The surface this binder covered was largely helical and came in two parts. One was an N-terminal stretch, where small hydrophobic side chains sat among basic ones. The other was a later helix with an exposed phenylalanine and acidic neighbours. Both belonged to a caspase recruitment domain from Popillia japonica, and the binder was a 114-residue nanobody.

Target sequence: MDIKQVLTLRNLHSNIVHQCNFQMLLPHLMEHCVFSREDYPLCHKNGIHLGDEILFVLPTKGPQAFNHFVRALEETKQQNIADHIMKTLNEF

Starting nanobody: QVQLVETGGGLVQPGGSLRLSCTASGFTFSSYWMTWYRQAPGKQRELVAVIDGSGGSTNYTDSVRGRFTISRDNTKNMVYLQMNSLKPEDTAVYYCNVLRGDSWGQGTQVTVSS

Predicted structure:
């Protein structure tokens, strides 16, 4: 993941963790091949713990991981969070 | 002002090991995630490993998982990358980075060849 994308998610970490429904995101992140069999332990986490873990591992998920995360937010009707992320990235 | 200095690179044979060090200054070190990135000739800079502020959580790209270990010493403001079972594909300039800005040091060259 590009450093500016990592910084954007890091700067918004608390906002994303408290506002985002990560349970809805997981199937979409798996469908887009962001997460693999090695990420299976994430299925056992809930709430803020799930969000913290997703945001910690996401930087290691390749150059398209950010775009897939934003797409997953849009697909799950979390557009307000997707828009906030993109606005913050574009301010870099 | 953030300063990051990478050391410990060198020439090593395939299957060999190196330990990279990063000295950090100009910020509250324990408050930030630290990363290692690498850039091979003609390629984009890629993330290799990440460690949280306390050192309690680490993660890696698939290409280095099980071979590389990121660690930190918050009393010394140091980040390390232990690289084992090195392959020619690991040949790159290695950079540490603090997730505070997009400033880069000079990096340290790692060359894996027979």
């Amino acid at each position: 993941m590009d450093i500016k994308q990592v910084l954007t998610l890091r700067n918004l970490h608390s906002n994303i963790v408290h506002q985002c429904n990560f349970q809805m995101l997981l199937p979409h992140l798996m469908e887009h091949c962001v997460f693999s069999r090695e990420d299976y332990p994430l299925c056992h986490k809930n709430g803020i713990h799930l969000g913290d873990e997703i945001l910690f591992v996401l930087p290691t998920k390749g150059p398209q991981a950010f775009n897939h995360f934003v797409r997953a937010l849009e697909e799950t009707k979390q557009q307000n969070i997707a828009d906030h992320i993109m606005k913050t990235l574009n301010e870099f | 002002q953030v300063q990051l200095v990478e050391t410990g690179g060198g020439l090593v044979q395939p299957g060999g090991s190196l330990r990279l060090s990063c000295t950090a200054s100009g910020f509250t070190f324990s408050s930030y995630w630290m990363t290692w990135y690498r850039q091979a000739p003609g390629k984009q800079r890629e993330l290799v490993a990440v460690i949280d502020g306390s050192g309690g959580s680490t993660n890696y790209t698939d290409s280095v998982r099980g071979r590389f270990t990121i660690s930190r010493d918050n009393t010394k403001n140091m980040v390390y990358l232990q690289m084992n079972s090195l392959k020619p594909e690991d040949t790159a300039v290695y950079y540490c980075n603090v997730l505070r800005g997009d400033s880069w040091g000079q990096g340290t060259q790692v060359t894996v060849s027979s």

Every structure and outcome here was computed, and none has been checked at the bench. Residues are numbered sequentially along each chain, without an antibody numbering scheme.

At the start, the binder's CDR2 gathered around the target's Phe56, which Trp33 of CDR1 also reached. CDR3 lay by the N-terminal helix, and framework residues met both parts. Each mutant was built on the best design so far, the working design, and compared with it.

On a quick pass, S57G seemed neutral for predicted binding. The binder's Ser57, in CDR2, had rested against the target's Phe56, and glycine only grazed it. That serine contact was apparently worth little, and the working design stayed as it was.

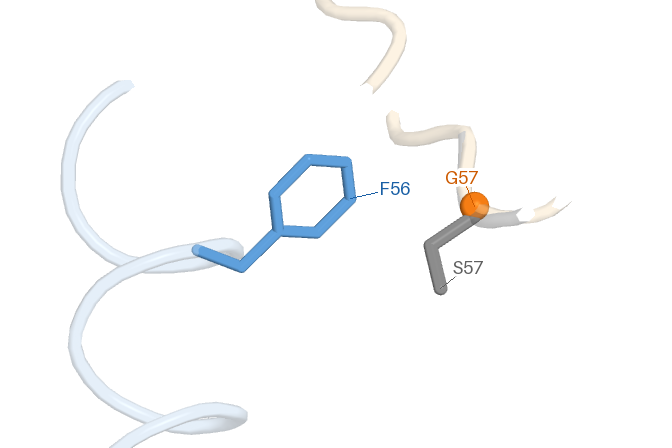
S57G beside the target's Phe56, with the old side chain in gray, the new one in orange and target residues in blue. In every panel, a dashed line is a polar contact in that particular model; a bond that most other predictions lack is treated as absent in the text.

With W33I/D52M, predicted binding came out far weaker. The binder's Trp33 had spanned the target's Arg10, His13 and Phe56, while its CDR2 Asp52 just brushed Phe56. The mutant could not be placed reliably. Losing the broad indole ring was a plausible cause, but the edits were not separated.

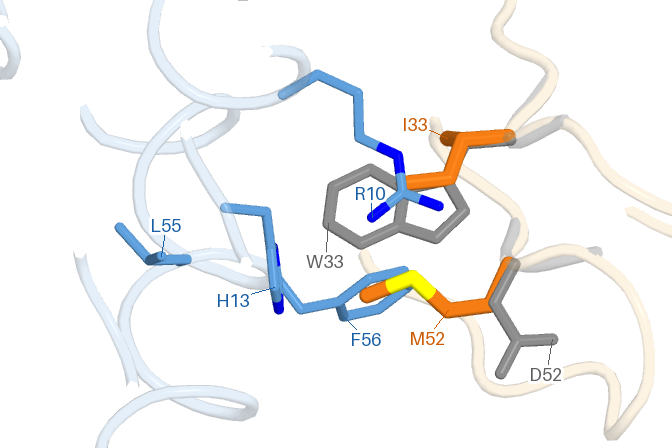
W33I/D52M overlaid on the earlier pose, with the target's Arg10, His13, Leu55 and Phe56.

Once S31W was made, the modelled interaction was badly undermined. The binder's Ser31, in CDR1, had no consistent contact with the target, yet tryptophan there left no dependable pose. The contacts did not explain why.

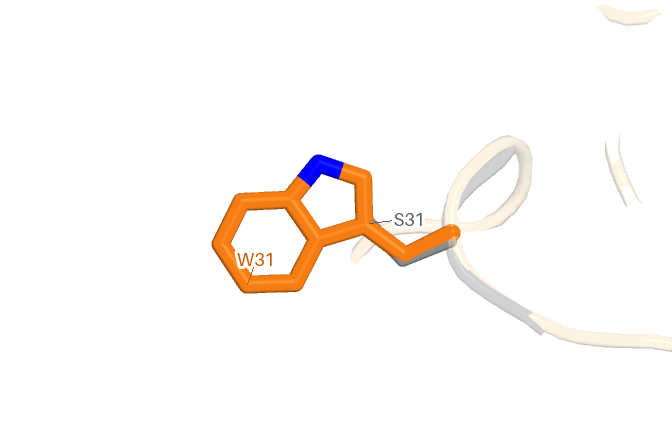
S31W overlaid on the earlier pose, with no target residue near enough to draw.

Modelling V50A suggested much poorer binding. The binder's Val50, in CDR2, had pressed against the target's Phe56, and with alanine the complex became uncertain. Removing two methyl groups probably left a gap beside the ring.

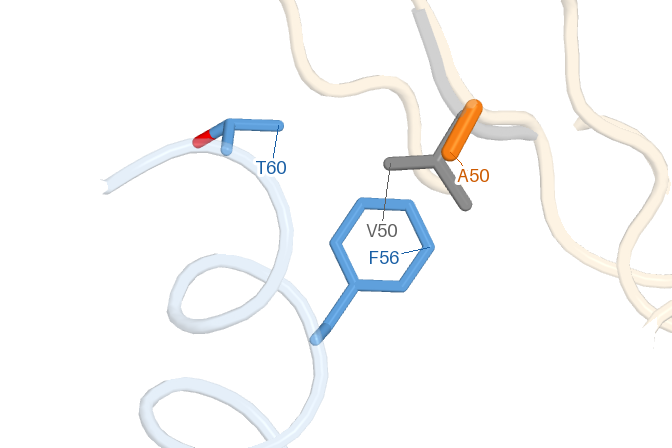
V50A overlaid on the earlier pose, with the target's Phe56 and Thr60.

When V50F was introduced, predicted binding was sharply weakened. Valine's contact with the target's Phe56 gave way to an unresolved pose. Since shrinking and enlarging this side chain had similar effects, the space seemed closely matched to valine.

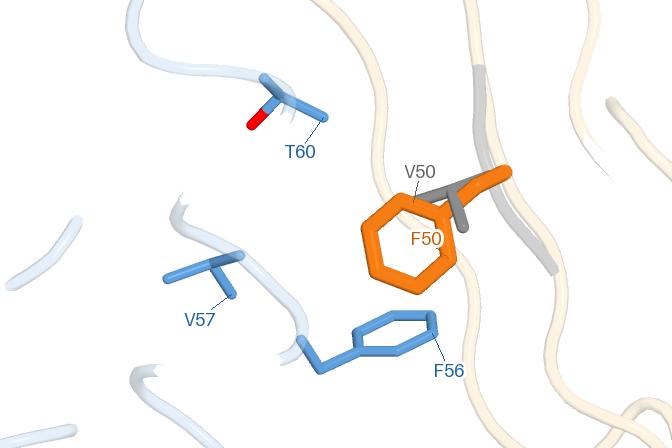
V50F overlaid on the earlier pose, with the target's Phe56, Val57 and Thr60.

There was reason to expect that G101S/D102G made binding much weaker. In CDR3, Gly101 had skimmed the target's Leu7, and Asp102 its Ile3, Lys4 and Leu7. No convincing complex emerged. Moving a flexible glycine may have reshaped the loop, though neither edit was tried alone.

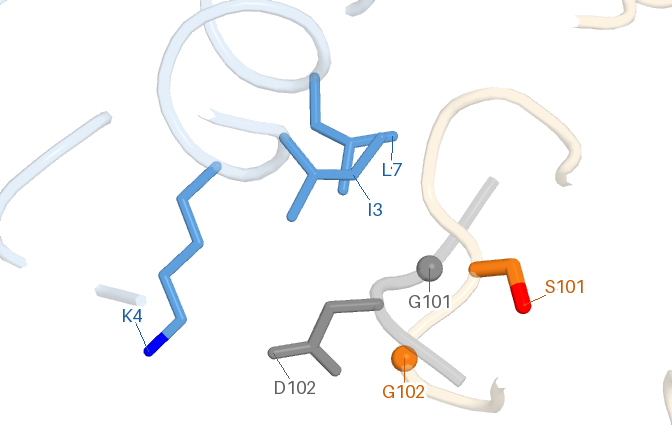
G101S/D102G overlaid on the earlier pose, with the target's Ile3, Lys4 and Leu7.

At first look, N59D/D102Y seemed to hurt predicted binding severely. The binder's Asn59, in CDR2, had lain against the target's Phe56, Val57 and Thr60, while Asp102 made only glancing contacts. The mutant had no trustworthy pose, which could reflect the new charge at 59, the bulky ring at 102, or both.

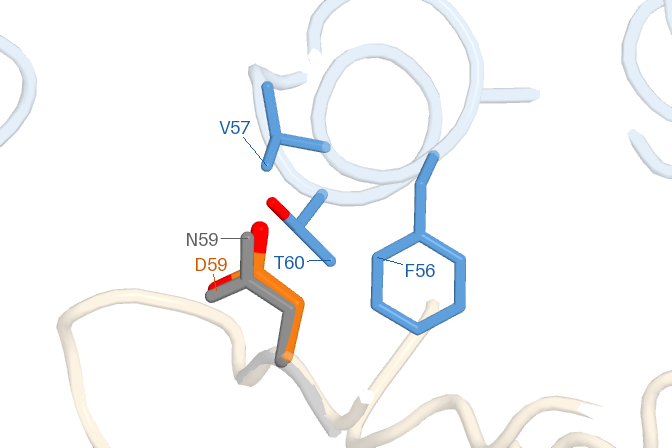
The N59D edit overlaid on the earlier pose, with the target's Phe56, Val57 and Thr60.

With N59L/L99Q, computed binding came out far weaker. These edits removed the amide that met the target's Phe56, Val57 and Thr60, and made polar a CDR3 leucine that touched its Val6. Either might have caused the uncertain placement that followed.

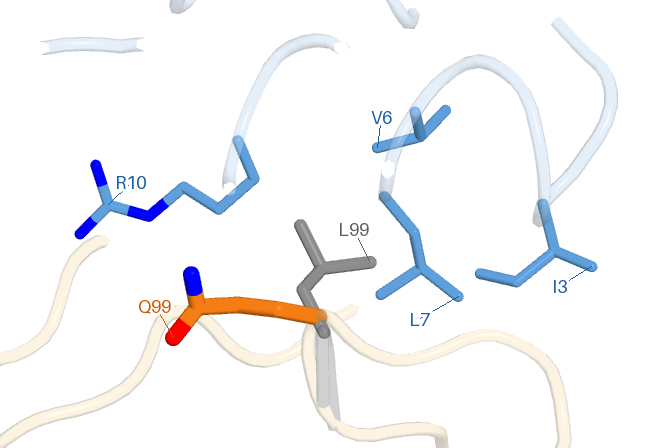
The L99Q edit overlaid on the earlier pose, with the target's Ile3, Val6, Leu7 and Arg10.

Once S57L was made, the predicted interaction was weakened. Leucine leaned on the target's Phe56 just as serine had, and gained no new partner. Extra hydrophobic bulk seemed a poor match for a spot near the target's acidic Asp52 and Glu53.

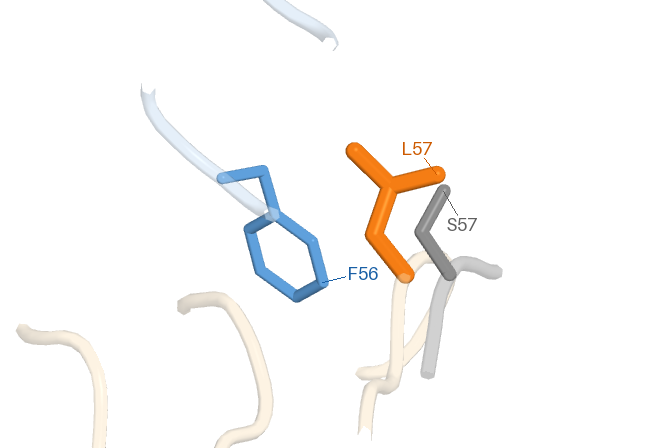
S57L beside the target's Phe56.

Modelling V50Y pointed to much poorer binding. As with phenylalanine, the mutant found no reliable pose to replace the one with valine against the target's Phe56. An aromatic ring was probably too large here.

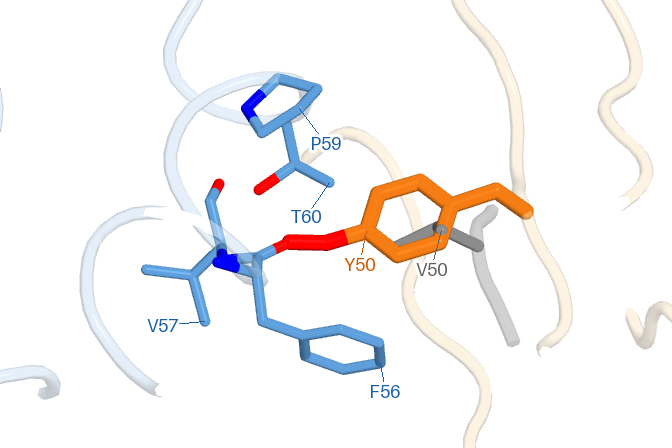
V50Y with the target's Phe56, Val57, Pro59 and Thr60.

When W33Y was introduced, predicted binding fell steeply. Tyrosine kept an aromatic ring where tryptophan had bridged the target's Arg10, His13 and Phe56, but the pose became doubtful. This single edit suggested that the size and shape of the indole mattered.

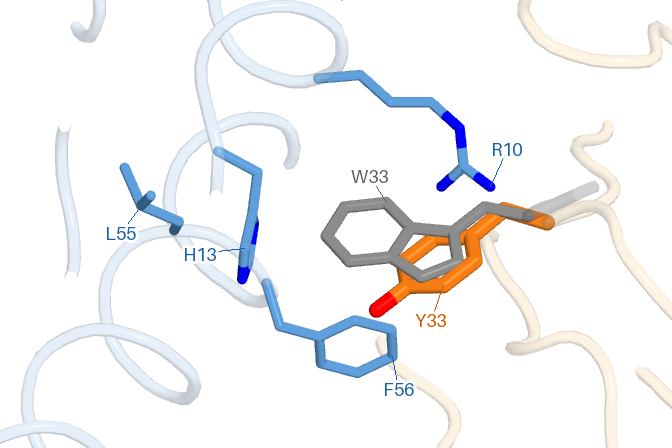
W33Y with the target's Arg10, His13, Leu55 and Phe56.

There was reason to expect that R100K made binding stronger. Arginine and lysine at this CDR3 position were both positive and both only brushed the target's Leu7, so the contacts offered no explanation. The mutant became the working design.

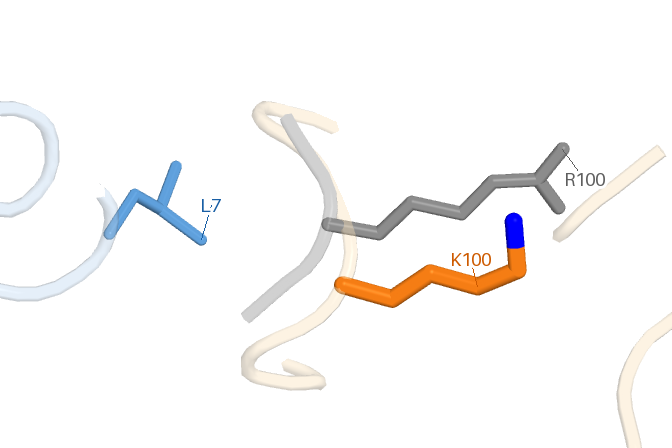
R100K beside the target's Leu7.

On a quick pass, S57R seemed to help predicted binding. Arginine kept serine's contact with the target's Phe56 and added salt bridges to its Asp52 and Glu53. Elsewhere, the binder's Asn97 gained contact with the target's Ile3, and Leu99 with its Leu7. A long chain with a positive tip could plausibly serve both the ring and the acids, as leucine could not. The edit was carried forward.

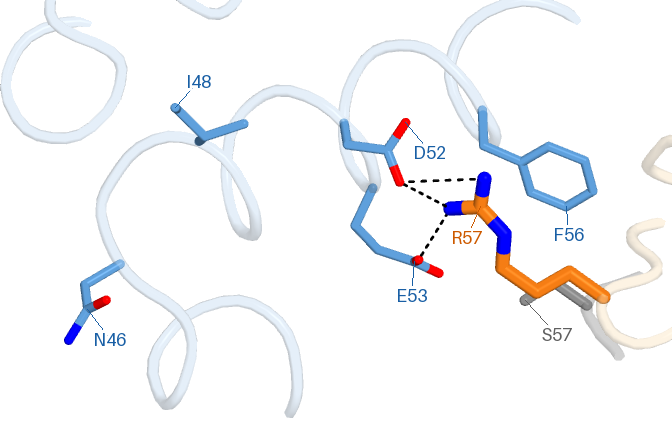
S57R with the target's Asn46, Ile48, Asp52, Glu53 and Phe56.

With L99A, predicted binding came out weaker than for the working design. The binder's Leu99 by then touched the target's Val6, Leu7 and Arg10, and alanine retained only Arg10. The binder's Asp52 settled against the target's Phe56, but that apparently did not offset the lost hydrophobic contact. Leucine stayed.

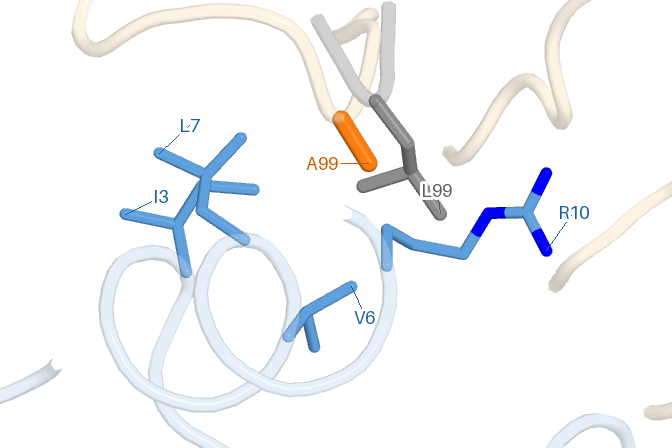
L99A with the target's Ile3, Val6, Leu7 and Arg10.

Once L99V/D102M was made, the modelled interaction was strengthened. Valine preserved leucine's contacts with the target's Val6, Leu7 and Arg10. Methionine lay firmly along Ile3, Lys4 and Leu7, which aspartate had only skimmed. A flexible nonpolar chain would suit that patch, though neither edit could be credited alone. Both joined the working design.

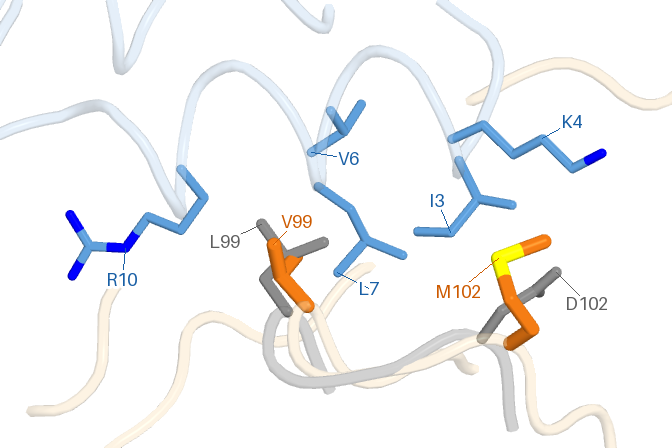
L99V/D102M with the target's Ile3, Lys4, Val6, Leu7 and Arg10.

Modelling N59E suggested much poorer binding. In the working design, the binder's Asn59 touched only the target's Thr60, whereas glutamate also reached Phe56 and Val57. The wider contact may have come at the price of burying a charge against uncharged side chains. Asparagine stayed.

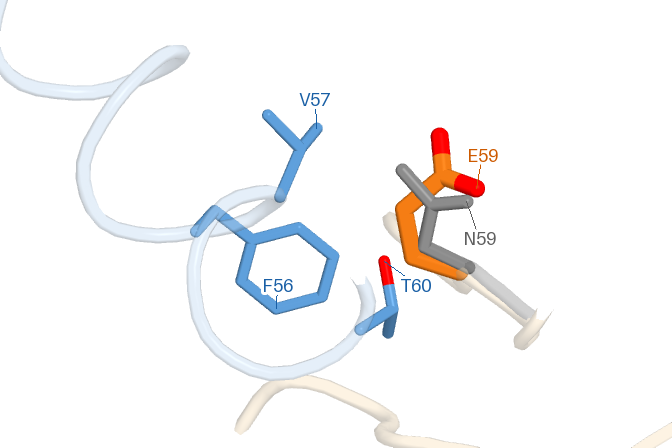
N59E with the target's Phe56, Val57 and Thr60.

When R57S was introduced, predicted binding was greatly weakened. Returning to serine removed the arginine that paired with the target's Asp52 and Glu53 and lay against Phe56, and no dependable pose remained. The starting design had managed with serine, so the edited binder may have come to rely on those salt bridges. Arginine stayed.

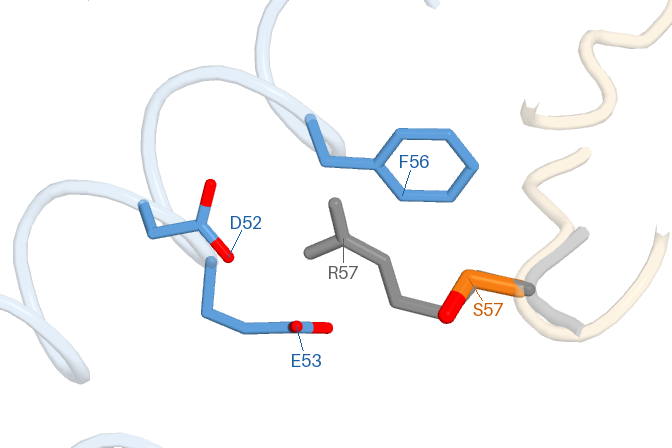
R57S overlaid on the earlier pose, with the target's Asp52, Glu53 and Phe56.

The best design overall carried S57R/L99V/R100K/D102M. It was predicted to bind far better than the starting nanobody, and its interface was modelled with confidence.

Final nanobody: QVQLVETGGGLVQPGGSLRLSCTASGFTFSSYWMTWYRQAPGKQRELVAVIDGSGGRTNYTDSVRGRFTISRDNTKNMVYLQMNSLKPEDTAVYYCNVVKGMSWGQGTQVTVSS

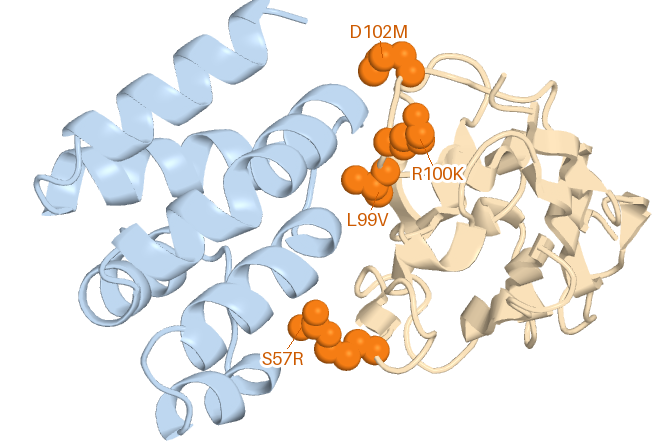
The final complex, with the target in pale blue, the binder in pale orange and the side chains that differ from the start as orange spheres.

Around the target's Phe56, the predictions favored a close fit from the binder: tryptophan at 33, also reaching Arg10 and His13, and valine at 50. They favored arginine at 57, pairing with the target's Asp52 and Glu53, and neutral asparagine at 59, against its Thr60. Along the N-terminal helix, they favored nonpolar CDR3 side chains, with valine at 99 and methionine at 102 adopted as a pair. Lysine at 100 was preferred for no evident reason.

The framework also contributed, though it was never varied. The binder's Tyr37 hydrogen-bonded to the backbone of the target's Met1 and Ile3, Trp104 met Ile3, and Leu47 and Thr61 met Thr60. Like charges remained close between the binder's Asp62 and the target's Glu38, and between its Arg65 and the target's Lys61.

In the binder, the predictions argued against a smaller ring at 33, alanine or aromatics at 50, leucine or a return to serine at 57, glutamate at 59, alanine at 99 and tryptophan at 31.